# Mutating a minibinder against an HTH arsR-type domain

The target was an HTH arsR-type domain-containing protein from Pseudomonadota.

Target sequence: MQADPLDTTYRALGDPSRRAMLQHLAHSRSLTVSELAAPLPIALPTVLKHLGVLERAHLVCRKKTGRTVMVTLAPAAMAEAMAWLERTEKFWTSRLDRLAETIPTARSPVLSPPTKESS

Starting binder: SLDKKFNKLVDELKDKQDEYDPSIDFAIGFLLEELENAKSKKEKKKVAEGYLEYFEDELEEYEEDYPLNEEKIEQAEEIIEILEELIENL

Predicted complex (target, then binder):
Amino acid sequence: MQADPLDTTYRALGDPSRRAMLQHLAHSRSLTVSELAAPLPIALPTVLKHLGVLERAHLVCRKKTGRTVMVTLAPAAMAEAMAWLERTEKFWTSRLDRLAETIPTARSPVLSPPTKESS
Amino acid sequence: SLDKKFNKLVDELKDKQDEYDPSIDFAIGFLLEELENAKSKKEKKKVAEGYLEYFEDELEEYEEDYPLNEEKIEQAEEIIEILEELIENL
């Protein structure tokens, strides 16, 4: 409870090795720590440090079964961060659309209707 | 011999492993596997040095939450001592 969960999540995402690890997990659903480490140009103890950061941010889970440690993405941990980004982007898009509507000097010969949630 | 000293320290890590907090036990398992797979004393020394740095960093994290992590602090300190002795003898 010491840090904002959103802040913790974004800090954990701020490293290229940690992002690569998350991408690998997204493609493979579940990996051993060794499998997760294999494509990375960093030593295994450094991978373990990154896993600790990701786990403390609730982005991954790990479980020991015998001598095997499996790593998976945590279920809903990313959702709050994604929602914040989506809402912020929609806010900016909506404001830019309103500004464009109030500036009549632009010659836009063909205007599509603004769509707030267009992907 | 150096092999016997090394094996004693490795056996000490193994004896402590099942008694440790799972977060520490996970790292010991990888340390032991990497030490076993390392082909030379130089490689074993690099492995030990990497894990020494790892546990020193974890100790700092645990100390920030004292006293909630008192047991982990003690365990990390024990492992650090073992790793320092391994490095000194490799």
């Amino acid at each position: 409870m010491q840090a904002d969960p959103l802040d913790t999540t974004y800090r954990a995402l701020g490293d290229p090795s940690r992002r690569a690890m998350l991408q690998h997990l997204a493609h493979s659903r579940s990996l051993t720590v060794s499998e997760l480490a294999a494509p990375l140009p960093i030593a295994l103890p450094t991978v373990l440090k990154h896993l600790g950061v990701l786990e403390r941010a609730h982005l991954v889970c790990r479980k020991k079964t015998g001598r095997t440690v499996m790593v998976t993405l945590a279920p809903a941990a990313m959702a709050e961060a994604m929602a914040w980004l989506e809402r912020t982007e929609k806010f900016w898009t909506s404001r830019l659309d309103r500004l464009a509507e109030t500036i009549p000097t632009a010659r836009s010969p063909v205007l599509s209707p603004p769509t707030k949630e267009s992907s | 011999s150096l092999d016997k000293k090394f094996n004693k320290l490795v056996d000490e890590l193994k004896d402590k492993q099942d008694e440790y907090d799972p977060s520490i036990d996970f790292a010991i398992g990888f340390l032991l596997e990497e030490l076993e797979n390392a082909k030379s004393k130089k490689e074993k020394k690099k492995v030990a040095e990497g894990y020494l740095e790892y546990f020193e960093d974890e100790l700092e994290e645990y100390e920030e939450d004292y006293p909630l992590n008192e047991e982990k602090i003690e365990q990390a300190e024990e492992i650090i001592e073992i790793l320092e002795e391994l490095i000194e003898n490799l």

All structures and binding outcomes described here were predicted by computation, and none was measured.

## Step 1: F30→L, E34→I, Y51→R, E58→D

On binder helix 2, F30 lay against target V33, L44 and L48, and E34 against L44. On helix 3, Y51 covered target P45 and L48, while E58 formed a salt bridge with R56. The variant was a much poorer predicted binder than the starting design, which remained the reference. It could not be placed reliably on the target, and no single mutation could be blamed.

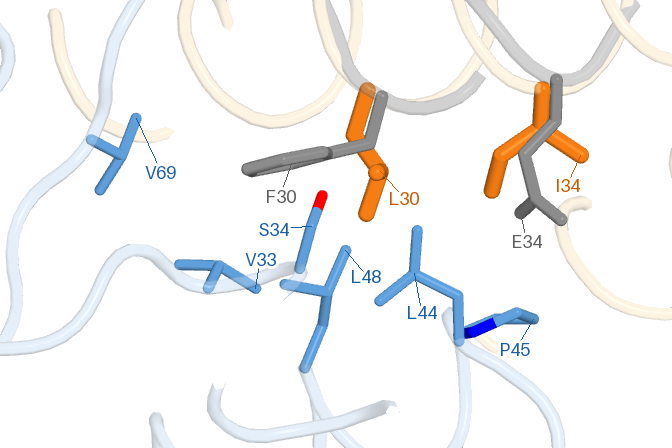
F30→L and E34→I overlaid on the reference pose near target V33, L44 and L48, with old side chains gray, new ones orange and target residues blue. Dashes in these pictures mark polar contacts in a single prediction; only those that persist from model to model count as bonds in the text.

## Step 2: G50→D

G50, on helix 3, grazed target P45. With aspartate there, predicted binding was weaker. The contact stayed marginal, so the mutation may have brought a charge to the interface without a partner.

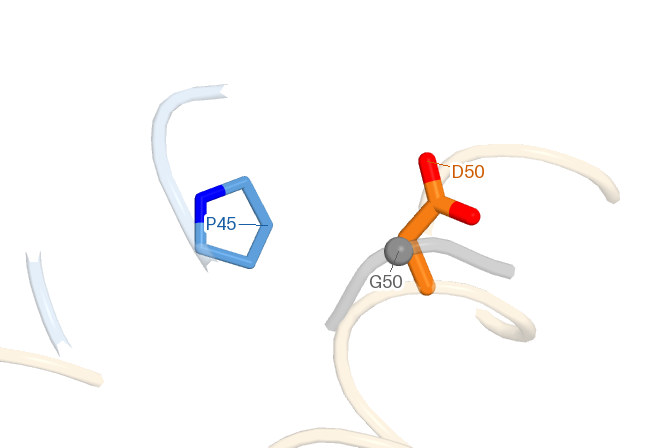
G50→D beside target P45.

## Step 3: F26→L, E34→D, Y54→H, D57→S

On helix 2, F26 rested on target R62 and V69, and E34 on L44. On helix 3, Y54 met target L48 and K49, and D57 paired with that lysine. The model rated this variant far less likely to bind. No dependable pose emerged, perhaps because several contact side chains shrank at once.

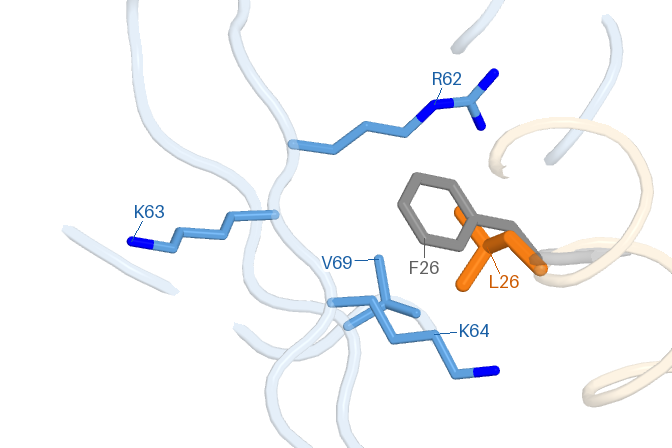
F26→L overlaid on the reference pose near target R62 and V69.

## Step 4: Y51→F, E53→I

Y51 contacted target P45 and L48, and its helix 3 neighbour E53 made a salt bridge with target K49. Together the mutations gave a poorer predicted binder. F51 kept the ring's contacts, but I53 found no steady partner, and binder E58 lost its bridge to target R56. The missing charge pairs were a plausible cause, although the tyrosine hydroxyl may also have mattered.

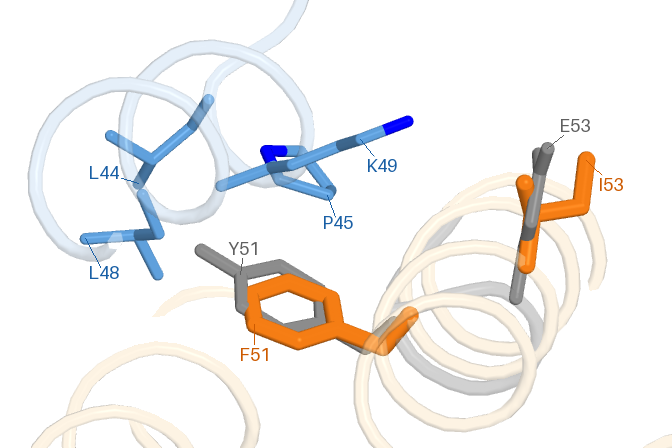
Y51→F and E53→I with target P45, L48 and K49.

## Step 5: P22→D, F26→M, I28→V, F30→L

All four sites lay on helix 2. P22 and I28 had no lasting contacts, while F26 touched target R62 and V69, and F30 touched V33, L44 and L48. Predicted binding was stronger, and the variant became the reference.

D22 brushed target K64, M26 added target V33 to its predecessor's contacts, and L30 kept V33 and L48. Aliphatic chains may have fitted this surface more easily than two rigid rings, but no mutation's contribution was isolated.

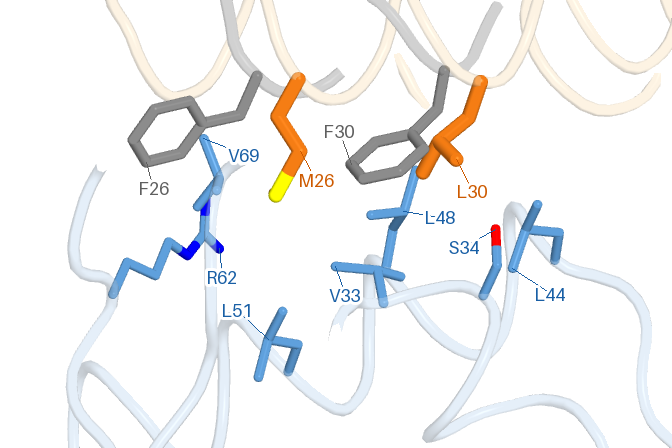
F26→M and F30→L among target V33, L48, R62 and V69.

## Step 6: L30→N, G50→N

L30 sat against target V33 and L48, with G50 at the edge of target P45. The double mutant was much less likely to bind, by the model. N30 met target V33 and L44, and N50 skimmed A43 and P45. Binder Q17 and D18 also reached target R67, and binder Y54 reached P45. These gains probably could not offset placing a polar amide on a hydrophobic patch.

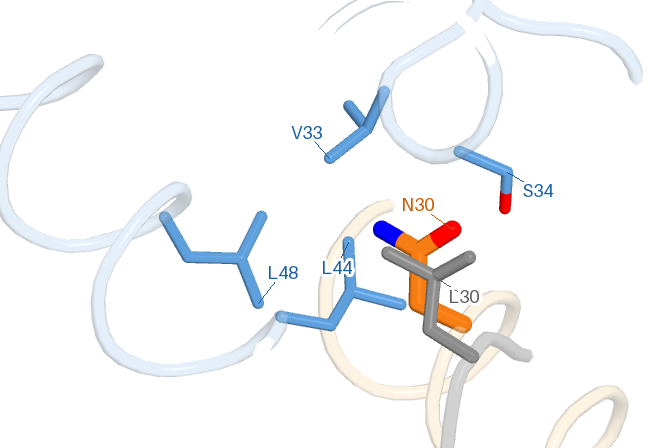
L30→N with target V33, L44 and L48.

## Step 7: D25→H, L30→D

In the reference, D25 on helix 2 made only light contact with target K64, while L30 covered V33 and L48. Predicted binding became far weaker, with no reliable pose. Burying a carboxylate among nonpolar groups is costly, which made D30 the likelier culprit, though H25 was not tested alone.

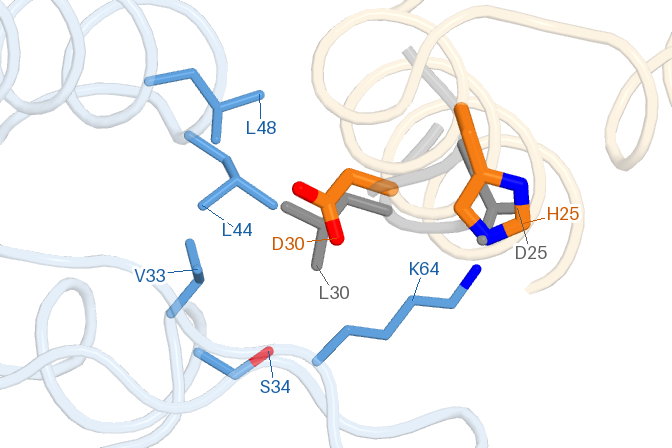
L30→D and D25→H with target V33, L48 and K64.

## Step 8: S23→I, E53→S

S23, on helix 2, just reached target R62, and E53 by now had no steady partner. This pair yielded a better predicted binder and was carried forward. I23 packed against target R62, and S53 hydrogen-bonded to K49, although binder D57 lost its packing on that lysine. Either new contact could have helped, with isoleucine well suited to the hydrocarbon stretch of an arginine.

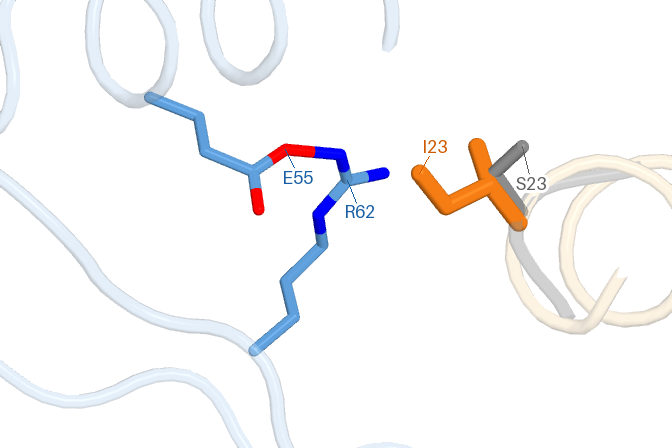
S23→I near target E55 and R62.

## Step 9: L31→A

L31, on helix 2, made no persistent contact with the target. Predicted binding was essentially unchanged, and the reference was kept. A31 made none either, suggesting that this position contributed little to recognition.

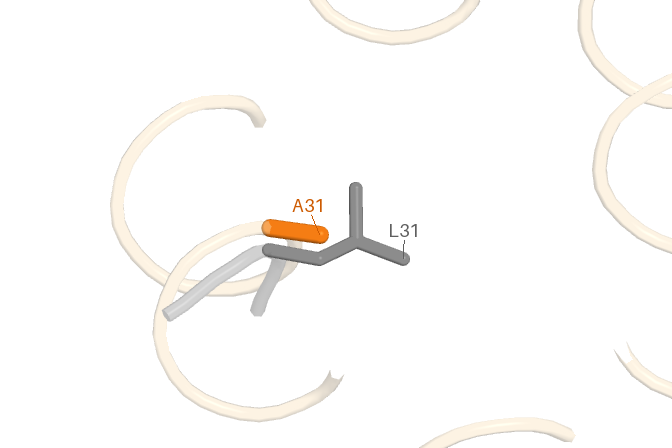
L31→A, with no target residue near enough to draw.

## Step 10: G50→F, Y51→D

Both residues faced target P45, G50 loosely and Y51 closely. The result was a far poorer predicted binder that could not be positioned with confidence. Phenylalanine may have crowded the interface, or aspartate may have been a poor substitute for a ring against proline.

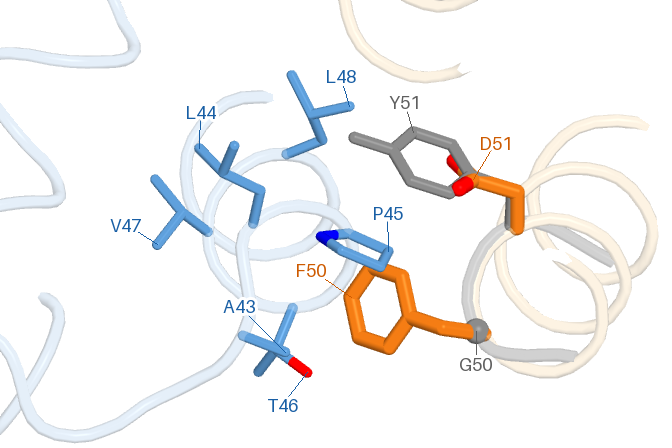
G50→F and Y51→D overlaid on the reference pose near target P45 and L48.

## Step 11: A27→Q

The methyl group of A27, on helix 2, lay just within reach of target L48. Glutamine made binding much less likely, by the model. Q27 pressed on L48 and binder L30 gained target L44, but binder E58 lost its bridge to target R56. The longer, polar chain probably fitted badly beside the leucine, despite the added contact.

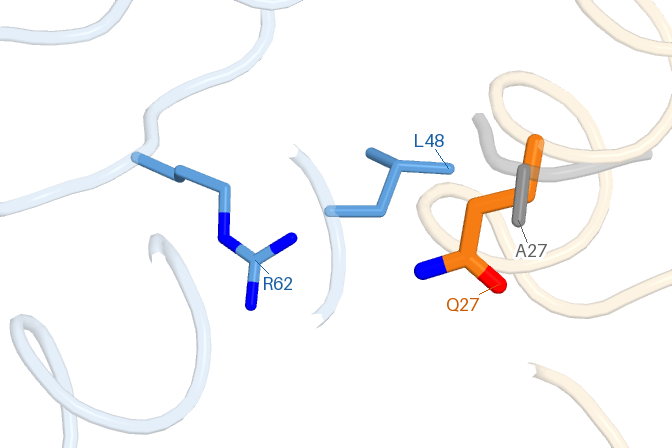
A27→Q with target L48 and R62.

## Step 12: Y51→V

Y51 rested on target P45. This single mutation left predicted binding much weaker. V51 only grazed target L48, and the binder shifted: I23, E34 and S53 lost target R62, L44 and K49, respectively. Binder D18 now paired with target K64 and I23 met target L51, but binder D22 approached the like-charged target E55. The aromatic ring apparently helped hold the whole pose in register.

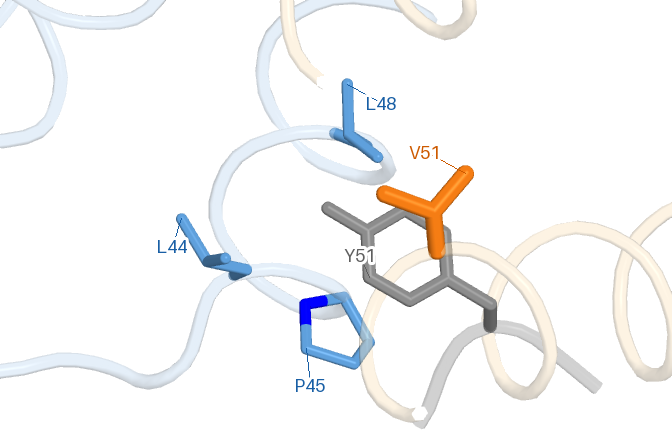
Y51→V beside target L44, P45 and L48.

## Step 13: I23→T, L30→F, K44→L, S53→E

I23 contacted target R62, L30 met V33 and L48, and S53 bonded to K49. Binder K44, on helix 3, had no steady partner. The variant was about as likely to bind, by the model, and was not adopted. T23 hydrogen-bonded to target R62 and F30 added target L44, while binder L44 and E53 held no contacts and M26 lost target V33. Gains and losses may have cancelled.

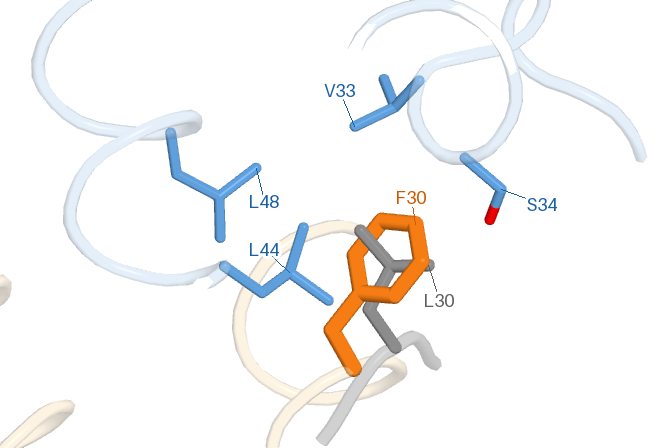
L30→F with target V33, L44 and L48.

## Step 14: M26→D

M26 spanned target V33, L48, R62 and V69. Aspartate gave a better predicted binder, which became the reference. D26 retained only target V69, which binder I23 now also reached, and binder D25 lost a salt bridge with target K64. These contacts did not explain the gain, although general attraction to the positive target residues R62 and K64 was a possibility.

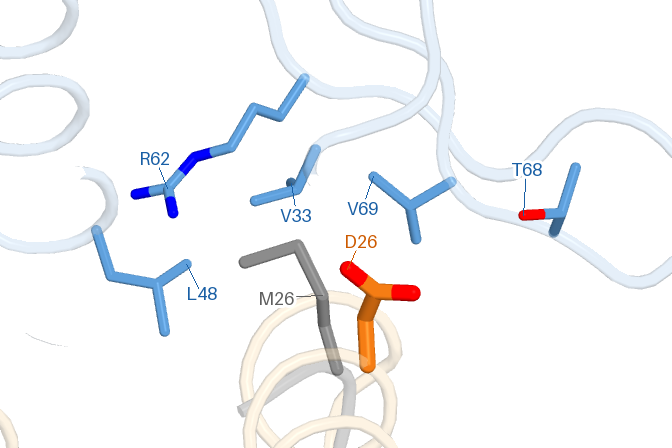
M26→D among target V33, L48, R62 and V69.

## Step 15: D22→E, D26→I, L30→F, N69→K

D22 now formed a salt bridge with target K64, D26 touched V69, and L30 covered V33 and L48. Binder N69, on helix 4, had no lasting contact. Predicted binding was weaker with these mutations.

E22 merely brushed target K63 and K64, I26 met R62, K64 and V69, and F30 added L44. Binder D25 regained its bridge to target K64, while I23 lost target V69. Extra hydrophobic contact seemingly failed to compensate for the two aspartates, though the effects could not be separated.

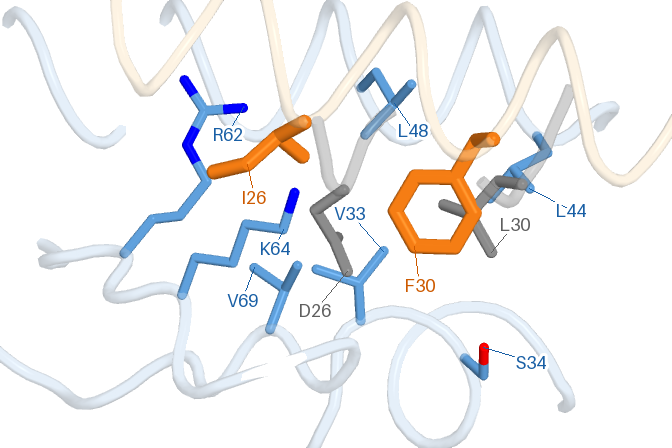
L30→F and D26→I with target V33, L44, R62, K64 and V69.

## Step 16: N69→S

Binder N69, on helix 4, did not steadily engage the target. Serine left predicted binding about the same, so the reference stood. S69 likewise found no partner, which probably accounted for the indifference.

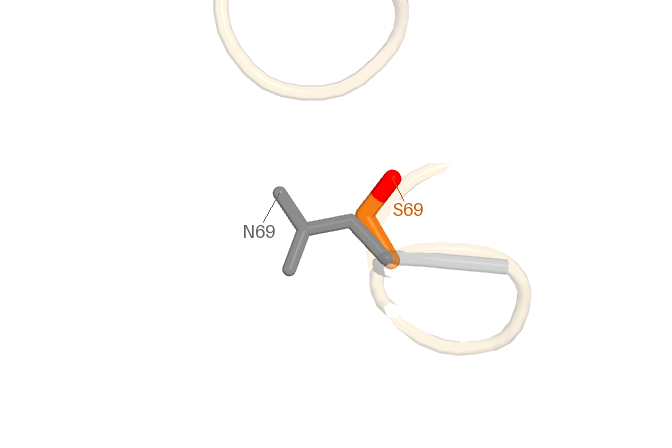
N69→S, with no target residue close enough to show.

## The resulting design

The best design came from step 14 and was a far better predicted binder than the start. It carried P22→D, S23→I, F26→D, I28→V, F30→L and E53→S.

Final binder: SLDKKFNKLVDELKDKQDEYDDIIDDAVGLLLEELENAKSKKEKKKVAEGYLSYFEDELEEYEEDYPLNEEKIEQAEEIIEILEELIENL

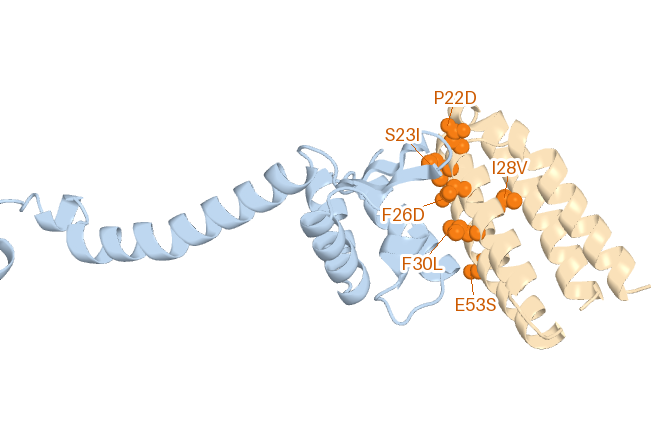
The final complex, with the target pale blue, the binder pale orange and side chains that differ from the start as orange spheres.

## What the predictions favored

The predictions favored a nonpolar centre: leucine at binder position 30 against target V33 and L48, with phenylalanine apparently tolerated, a small alanine at 27, and the ring of Y51 over target P45 and L48. Binder Y54 on target L48 and K49, and E34 on target L44, completed this patch, though neither was tested alone.

Around it, they favored mostly acidic or polar partners for the target's basic residues. Binder D22 paired with target K64, S53 and D57 with target K49, and E58 and E61 with target R56. Binder I23 covered target R62 and V69, and aspartate was preferred to methionine at 26.

The model's results argued against a polar or charged residue at 30, glutamine at 27, loss of the ring at 51 and larger residues in place of G50, although some of this evidence came only from combined mutations. They favored side chains matched to the local surface over those that simply touched more of it.